A lysine projects from a helix at the centre of this binding site, with a glutamate and several leucines nearby. The target is a TrmB family transcriptional regulator from Nitrososphaerota, possibly just one domain of it, and the binder is a 118-residue nanobody. All structures here are computed, and the effect of each substitution is inferred from how a prediction rates the interface, not from measurement.

Target sequence: MKLSEITQTLVSEIKLTEIQAKIFLHVVLHGQMNTSKISDELNISLDDATVNCKKLVDLGGFIDMPNDEFEAMHPRFTAVNMYRKLCEREQKEFKKNLEIDNIGVALEVSYDDARTKYNKKM

Starting nanobody: EVQLVESGGGLVQAGGSLRLSCAASGSTLSDGLARWYRQAPGKQRELVASIWSDGYTGYVDSVKGRFTISRDNAENTLYLQMNSLKPEDTAVYYCWDVVFVGGLRQYWGQGTQVTVSS

Computed backbone of the complex, before any changes:
Amino acid sequence: MKLSEITQTLVSEIKLTEIQAKIFLHVVLHGQMNTSKISDELNISLDDATVNCKKLVDLGGFIDMPNDEFEAMHPRFTAVNMYRKLCEREQKEFKKNLEIDNIGVALEVSYDDARTKYNKKM
Amino acid sequence: EVQLVESGGGLVQAGGSLRLSCAASGSTLSDGLARWYRQAPGKQRELVASIWSDGYTGYVDSVKGRFTISRDNAENTLYLQMNSLKPEDTAVYYCWDVVFVGGLRQYWGQGTQVTVSS
């Protein structure tokens, strides 16, 4: 599953906004980061970065960390968890969704690489 | 096999300009997200600029307004136009791509040296 297809599925199936999908993927691929870096690197205001990161925590995509930092949850759980929470909010039956499962498979390697890189950097 | 080859680095005086190129093979740069990173001597590698498949771009604050990331889909080449160069821009610049190969994998070029003299 290509990154562009993952972005599209996050928007269409999980109902993230386009910027929420970019923030989610940016942190997955880069590792834990603060809202200031997210703001700069995605060309959005600090307020928008903060609001959307906190929203991603509520949606089940991010972990809120000390010092205005955010980390993505492990992608094997995150996409399915966000989809489950969406189904609950919309009172839809939660069923297996292959596209959602494929997001986790596709992102797993990059997620592990990004966490190792970020931790070594810090 | 995915390969990224940077070129266009060199020595330039402060206030000057350079254009870096990254030729990709074994991947399509337009498929998701491509980036430039840099690493100054004794420092950690840092993100400089990103370009998404839809053309959305982002920059680290220190280069905003001076650097422009772009992509030529026909040539499968990523560019970094670097204007108003400062000595603190001195670093090895790396091309970065993420490609689906049985999972999303990150690839790095070998790097190109940029040296800005005062």
């Amino acid at each position: 599953m290509k990154l562009s297809e993952i972005t599209q599925t996050l928007v269409s199936e999980i109902k993230l906004t386009e910027i929420q999908a970019k923030i989610f993927l940016h942190v997955v691929l880069h590792g834990q980061m603060n809202t200031s870096k997210i703001s700069d690197e995605l060309n959005i205001s600090l307020d928008d970065a903060t609001v959307n990161c906190k929203k991603l925590v509520d949606l089940g995509g991010f972990i809120d960390m000390p010092n205005d930092e955010f980390e993505a949850m492990h992608p094997r759980f995150t996409a399915v968890n966000m989809y489950r929470k969406l189904c609950e909010r919309e009172q839809k039956e939660f069923k297996k969704n292959l596209e959602i499962d494929n997001i986790g498979v596709a992102l797993e390697v990059s997620y592990d690489d990004a966490r190792t890189k970020y931790n070594k950097k810090m | 096999e995915v390969q990224l080859v940077e070129s266009g680095g060199g020595l330039v005086q402060a206030g000057g300009s350079l254009r870096l190129s990254c030729a990709a093979s074994g991947s399509t740069l337009s498929d998701g997200l491509a980036r430039w990173y840099r690493q100054a001597p004794g420092k950690q590698r840092e993100l400089v600029a990103s370009i998404w498949s839809d053309g959305y771009t982002g920059y680290v604050d220190s280069v905003k307004g001076r650097f422009t990331i772009s992509r030529d889909n026909a040539e499968n080449t990523l560019y970094l136009q670097m204007n108003s160069l400062k000595p603190e821009d001195t670093a090895v610049y790396y091309c970065w791509d993420v490609v689906f190969v049985g999972g999303l994998r990150q690839y790095w070029g070998q790097g190109t040296q940029v040296t800005v003299s005062s």

Numbering runs sequentially along each chain and follows no antibody scheme. The central lysine is target Lys22. Each step alters the parent sequence, meaning the best design so far, and is compared with it.

## Step 1: positions 32 and 56

Changing glycine 32 to aspartate and tyrosine 56 to tryptophan ranks better, and both carry forward. In CDR1, Gly32 only grazes target Leu3 and Ser4, whereas Asp32 hydrogen-bonds to their backbone and to the Ser4 side chain. In CDR2, Trp56 keeps the tyrosine's packing against target Lys22 and Leu42 and trades a hydrogen bond to the Asn43 backbone for packing on that residue. Either the polar anchoring or the broader ring could explain the gain.

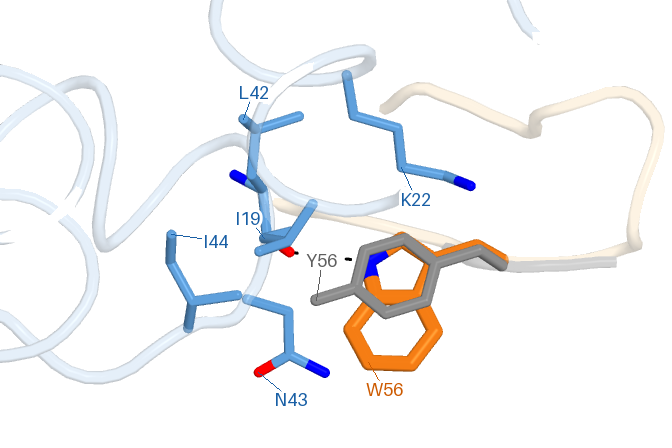
Tyrosine 56 to tryptophan beside target Ile19, Lys22, Leu42 and Asn43, with the old side chain gray, the new one orange and the target's residues blue. Each close-up shows one of several predicted models, with close polar atoms joined by dashes; a bond that most other predictions lack is treated as absent in the text.

## Step 2: positions 54 and 57

With aspartate 54 to tyrosine and threonine 57 to valine, the design ranks far worse and has no reliable pose, so the parent stays. Asp54 forms a salt bridge with target Lys22, while Thr57 hardly reaches target Asn43. Losing the charge pair is a plausible cause, though it is not tested alone.

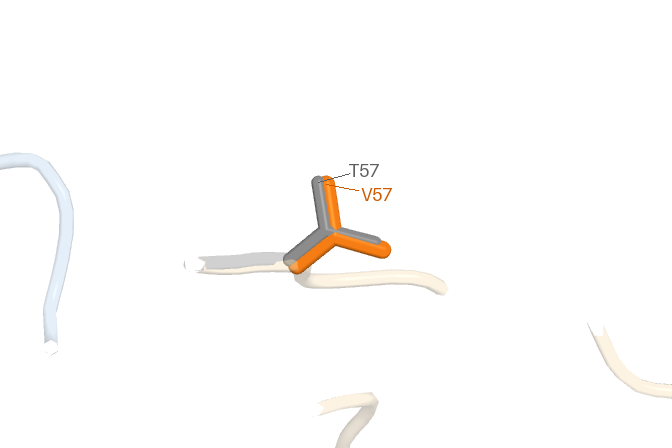
Threonine 57 to valine, overlaid on the parent's pose, with no target residue near enough to draw.

## Step 3: positions 32 and 59

Aspartate 32 to asparagine with tyrosine 59 to isoleucine is expected to enhance affinity, and this becomes the parent. Asn32 gives up the aspartate's hydrogen bonds, so they appear dispensable, and neighbouring Asp31 gains a backbone hydrogen bond with target Ser4. Ile59, like the tyrosine, only skims the target near Asp40, but binder Val60 now packs against that residue. Any benefit may come through these neighbours.

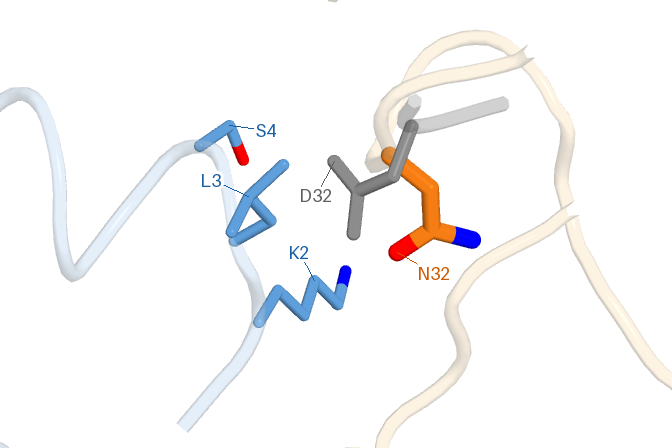
Aspartate 32 to asparagine near target Lys2, Leu3 and Ser4.

## Step 4: positions 105 and 106

The CDR3 pair arginine 105 to tyrosine and glutamine 106 to glutamate ranks better and is kept. Tyr105 lies against target Val109 as the arginine does, and an uncharged ring may suit that nonpolar side chain better. Position 106 exchanges a hydrogen bond to the target Leu29 backbone for a salt bridge with target Lys117.

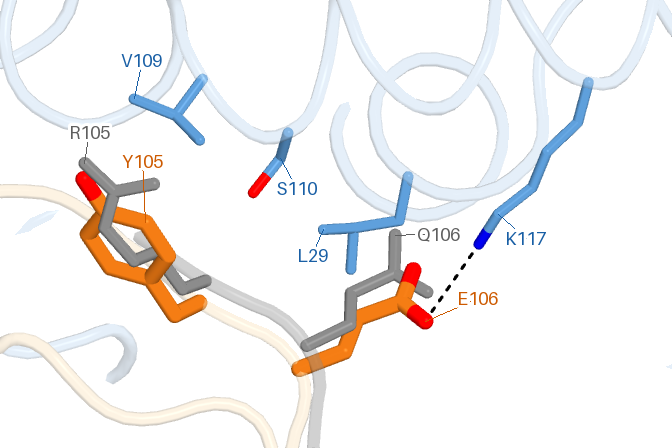
Arginine 105 to tyrosine and glutamine 106 to glutamate, with target Leu29, Val109, Ser110 and Lys117.

## Step 5: position 52

Tryptophan 52 to aspartate is expected to reduce affinity sharply and is discarded. The tryptophan covers target Lys22, Leu25 and Leu42, and without it the prediction finds no dependable binding mode. Although aspartate could in principle pair with the lysine, this spot seems to need a large nonpolar surface for the leucines and the lysine's hydrocarbon stem.

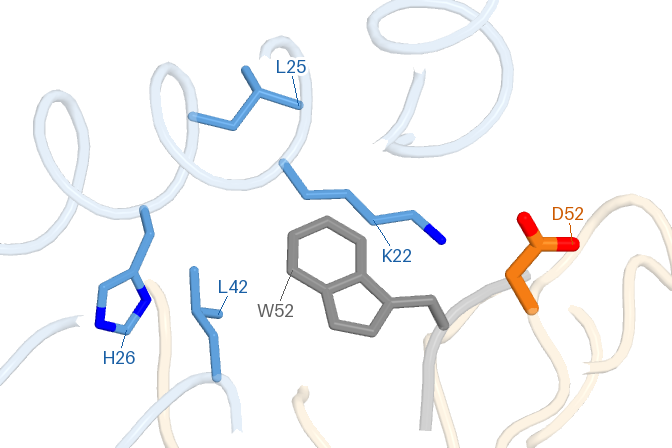
Tryptophan 52 to aspartate among target Lys22, Leu25, His26 and Leu42.

## Step 6: positions 53 and 106

Substituting serine 53 to leucine and glutamate 106 to leucine ranks worse, leaving the parent unchanged. Leu53 adds target Leu3 to the serine's contact with Ser4, but binder Asp31 loses its hold on target Lys2 and Ser4. Leu106 rests on target Ser110, Asp113 and Ala114 in place of the Lys117 salt bridge. The extra packing apparently fails to repay the lost polar contacts.

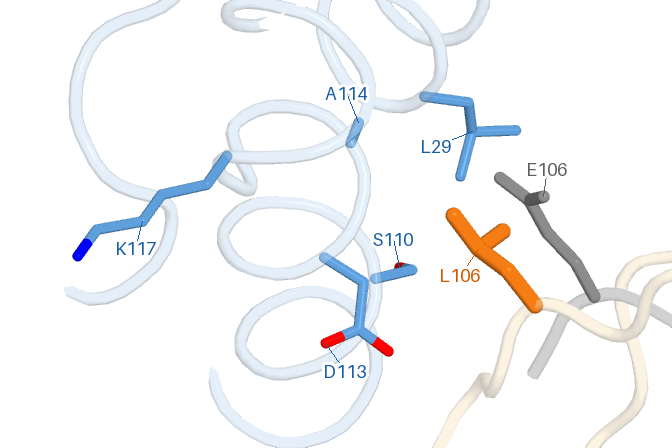
Glutamate 106 to leucine near target Ser110, Asp113, Ala114 and Lys117.

## Step 7: positions 54 and 105

Aspartate 54 to glutamate plus tyrosine 105 to phenylalanine ranks far worse, with no trustworthy pose, and both are dropped. Glutamate keeps the charge that pairs with target Lys22, but its longer reach might misplace it or bring it closer to target Glu18, a like charge. Phenylalanine keeps the ring that meets target Val109 and removes only a hydroxyl. The parent's contacts do not settle which change is responsible.

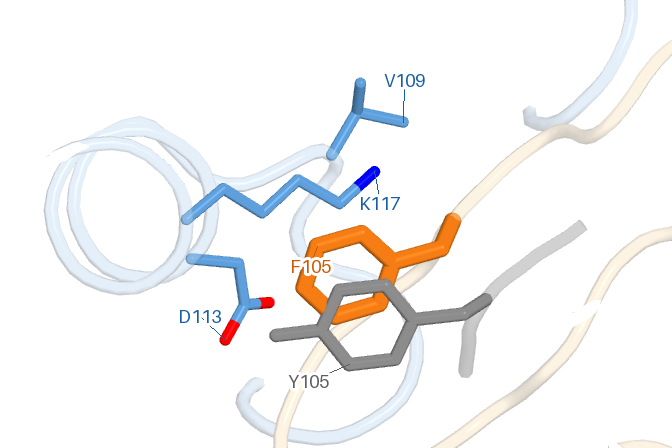
Tyrosine 105 to phenylalanine beside target Val109, Asp113 and Lys117.

## Step 8: positions 103 and 104

A large drop in affinity is expected from glycine 103 to leucine with leucine 104 to tyrosine, and the parent stands. Leu104 packs against target Ile6, and its backbone hydrogen-bonds to target Ala106 and Ser110, with Gly103 just brushing Ala106. The variant cannot be placed with confidence. Added bulk, or the loss of glycine's flexibility, may prevent the loop from approaching so closely.

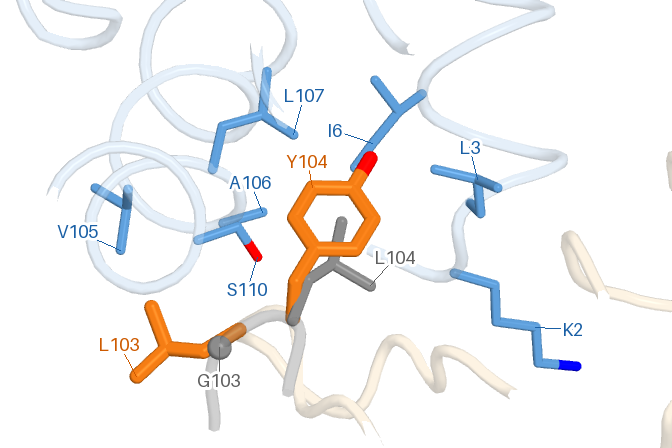
Glycine 103 to leucine and leucine 104 to tyrosine, overlaid on the parent's pose near target Leu3, Ile6, Ala106 and Ser110.

## Step 9: positions 52 and 59

Tryptophan 52 to tyrosine and isoleucine 59 to tyrosine together rank far worse and are not kept. No convincing pose emerges. Tyr59 is present in earlier designs that dock, so suspicion falls on position 52, where a smaller, more polar ring may cover target Lys22, Leu25 and Leu42 poorly.

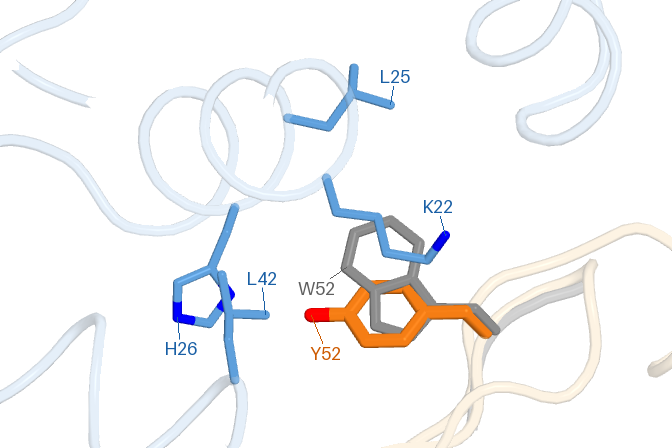
Tryptophan 52 to tyrosine, overlaid on the parent's pose with target Lys22, Leu25, His26 and Leu42.

## Step 10: positions 31 and 58

Aspartate 31 to glutamate with glycine 58 to proline ranks better, giving a new parent. Glu31 preserves the salt bridge and packing with target Lys2, though the hydrogen bonds to target Ser4 disappear. Pro58 packs against target Leu42 and Asn43, which glycine scarcely contacts, while binder Trp52 loses contact with Leu42. Proline may help by filling this space and stiffening the backbone, but its share is not isolated.

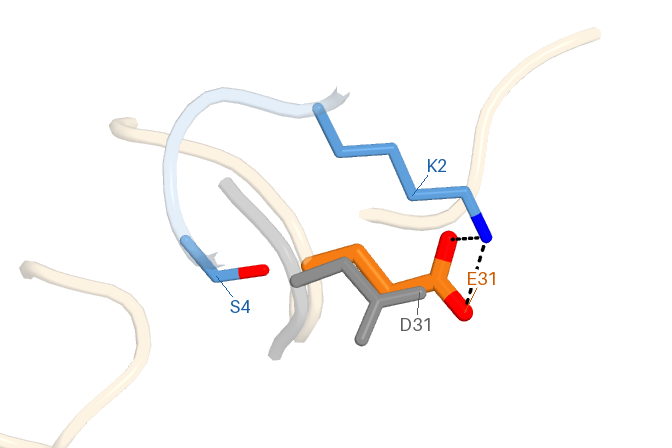
Aspartate 31 to glutamate beside target Lys2 and Ser4.

## Step 11: positions 33 and 107

Leucine 33 to valine and tyrosine 107 to aspartate are expected to reduce affinity greatly, so neither is retained. Val33 still meets target Leu3, and position 107 has no consistent target contact before or after. Yet the pose shifts, and the binder loses packing from Trp56 to target Ile19, Phe100 to Met1 and Leu104 to Ile6. The shorter side chain or the new charge could be disturbing the loops indirectly.

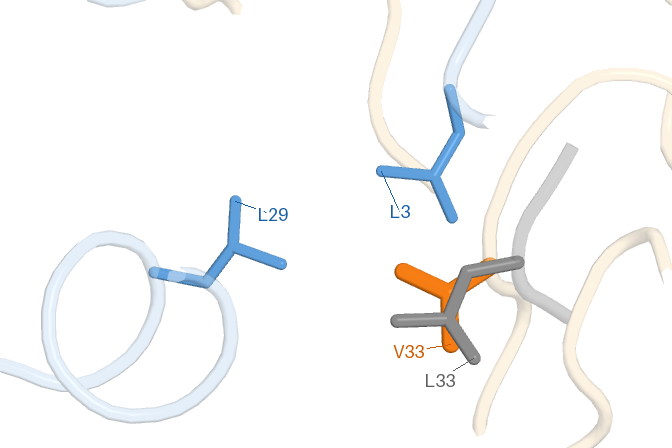
Leucine 33 to valine near target Leu3 and Leu29.

## Step 12: positions 31 and 56

The variant with glutamate 31 to alanine and tryptophan 56 to isoleucine ranks far worse and is set aside, its pose unresolved. Alanine cannot form the salt bridge with target Lys2, and isoleucine lacks the flat face that spans target Ile19, Lys22 and Leu42. Either loss could account for the result.

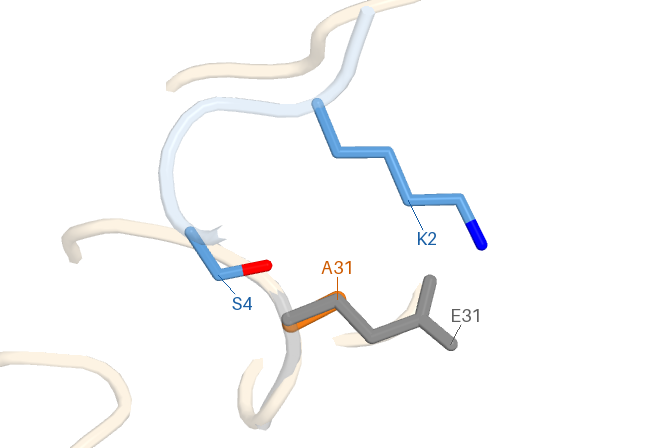
Glutamate 31 to alanine, overlaid on the parent's pose near target Lys2 and Ser4.

## Step 13: positions 33 and 59

Leucine 33 to phenylalanine with isoleucine 59 to glutamine ranks far worse, and the parent remains. Phe33 reaches target Leu29 as well as Leu3, while Gln59 stays as peripheral as isoleucine. CDR3 rearranges: Leu104 leaves target Ile6 for Leu29, and Tyr105 leaves target Val109. Crowding by the ring is possible, but the contacts do not explain so large a drop.

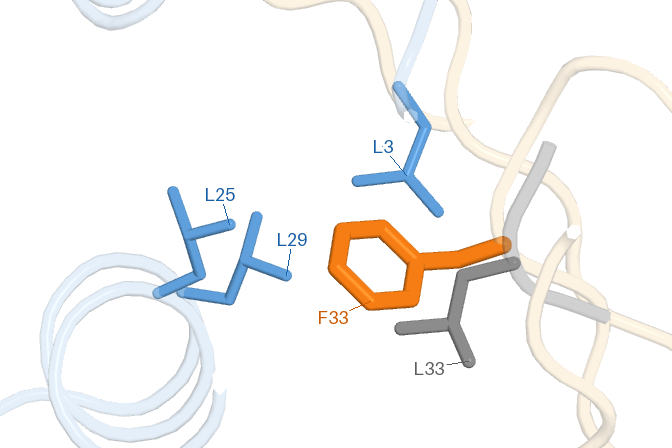
Leucine 33 to phenylalanine among target Leu3, Leu25 and Leu29.

## Step 14: positions 59 and 107

Isoleucine 59 to valine and tyrosine 107 to phenylalanine leave the ranking about level, so the parent is retained. Both side chains at 59 merely graze target Asp40 and Asn43, and neither ring at 107 holds a steady contact. Small trims at the margin seem to matter little.

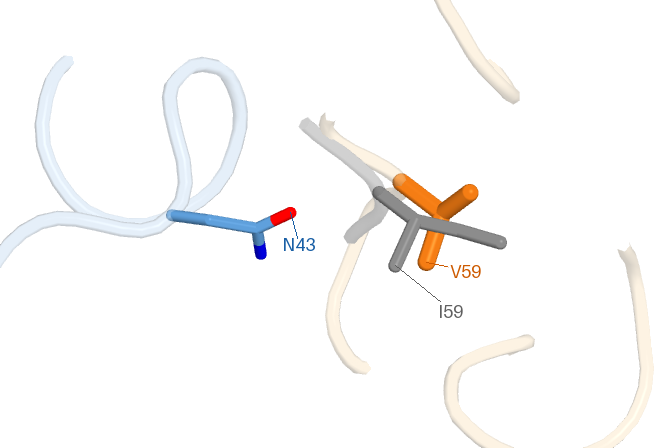
Isoleucine 59 to valine near target Asn43.

## Step 15: positions 105 and 106

Tyrosine 105 to arginine with glutamate 106 to leucine is expected to reduce affinity and is not adopted. Arg105 still lies on target Val109, and Leu106 finds target Ala114. In this parent's model Glu106 only brushes target Leu29, so a broken salt bridge is not a clear explanation. The pair does make CDR3 more positive near target Lys117, which may be unfavourable.

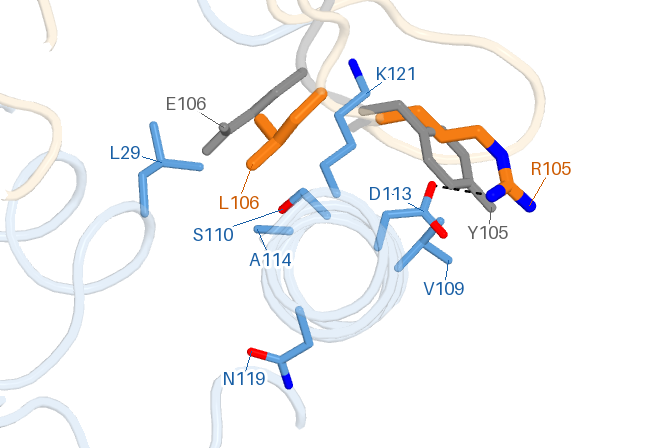
Tyrosine 105 to arginine and glutamate 106 to leucine, with target Val109, Ser110, Asp113 and Ala114.

## Step 16: position 107

On its own, tyrosine 107 to phenylalanine ranks about the same, and the parent stays. Neither residue engages the target consistently, so the hydroxyl appears to add little. This also suggests that Val59 in step 14 is roughly neutral.

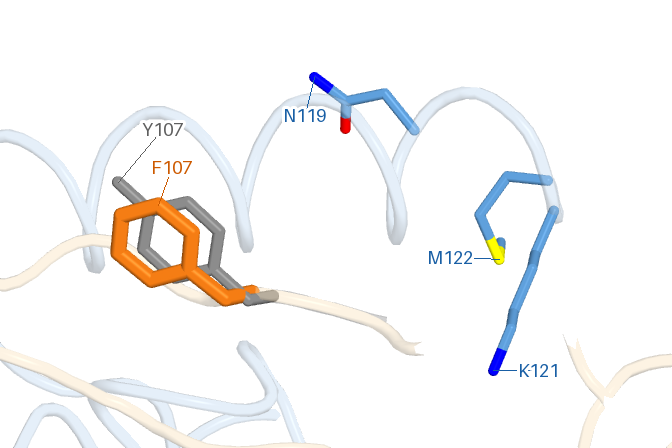
Tyrosine 107 to phenylalanine near target Asn119, Lys121 and Met122.

## Step 17: positions 58 and 105

Reverting proline 58 to glycine and tyrosine 105 to arginine ranks worse, so proline and tyrosine remain. Glycine gives up the packing on target Leu42 and Asn43, though binder Trp52 regains Leu42. Arginine keeps the contact with target Val109. The result fits a benefit from proline, tyrosine or both.

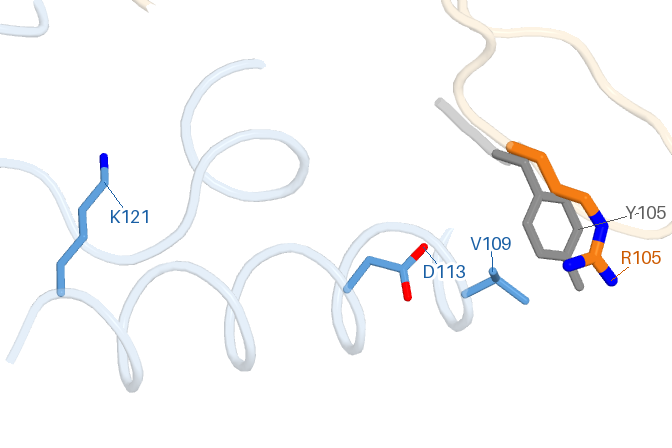
Tyrosine 105 to arginine beside target Val109, Asp113 and Lys121.

## Step 18: position 107

Tyrosine 107 to asparagine is expected to enhance affinity and is carried forward. Asn107 has no lasting target contact either, so the effect is presumably indirect. Binder Glu31 gains a backbone hydrogen bond with target Leu3, Trp52 packs on Leu3, and Trp96 meets target Leu29. Meanwhile Leu104 loses target Ile6 and its hydrogen bond to Ser110, and Tyr105 loses target Val109. These exchanges do not clearly explain the gain.

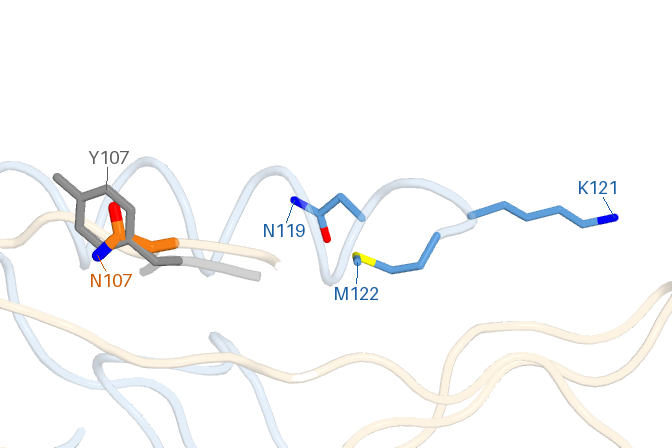
Tyrosine 107 to asparagine near target Asn119, Lys121 and Met122.

## The resulting design

The step 18 design is the best overall. It ranks far better than the start and has a confidently predicted interface. Its substituted residues are Glu31, Asn32, Trp56, Pro58, Ile59, Tyr105, Glu106 and Asn107.

Final nanobody: EVQLVESGGGLVQAGGSLRLSCAASGSTLSENLARWYRQAPGKQRELVASIWSDGWTPIVDSVKGRFTISRDNAENTLYLQMNSLKPEDTAVYYCWDVVFVGGLYENWGQGTQVTVSS

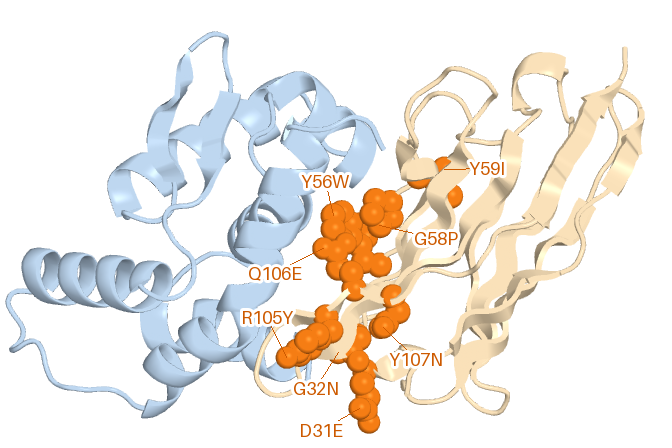
The final complex, with the target pale blue, the binder pale orange and side chains that differ from the start as orange spheres.

## What the target wants

The predictions favor large aromatic side chains around target Lys22, with binder Trp52 reaching target Leu3 and Leu25, and Trp56 reaching Ile19 and Leu42. Trp52 has the firmest support, since an aspartate there is enough to lose the pose. Alongside, Pro58 fits against target Leu42 and Asn43.

They also favor acids facing the target's lysines: a short Asp54 for Lys22, Glu31 for Lys2 and, less consistently, Glu106 for Lys117. In CDR3, Phe100 covers the target's N-terminal residues along with Ala106 and Leu107, while Leu104 packs on target Leu29 and Leu107 and pairs its backbone with Ala106. Binder position 107 does best with the small, neutral, polar asparagine, and position 59 accepts isoleucine or valine.

Changes to avoid are shrinking either CDR2 tryptophan, replacing Asp54, resizing Leu33, adding bulk at 103 and 104, and putting arginine at 105 or leucine at 106. Apart from aspartate at 52, each of these is seen only alongside another substitution, so the individual cautions remain inferences.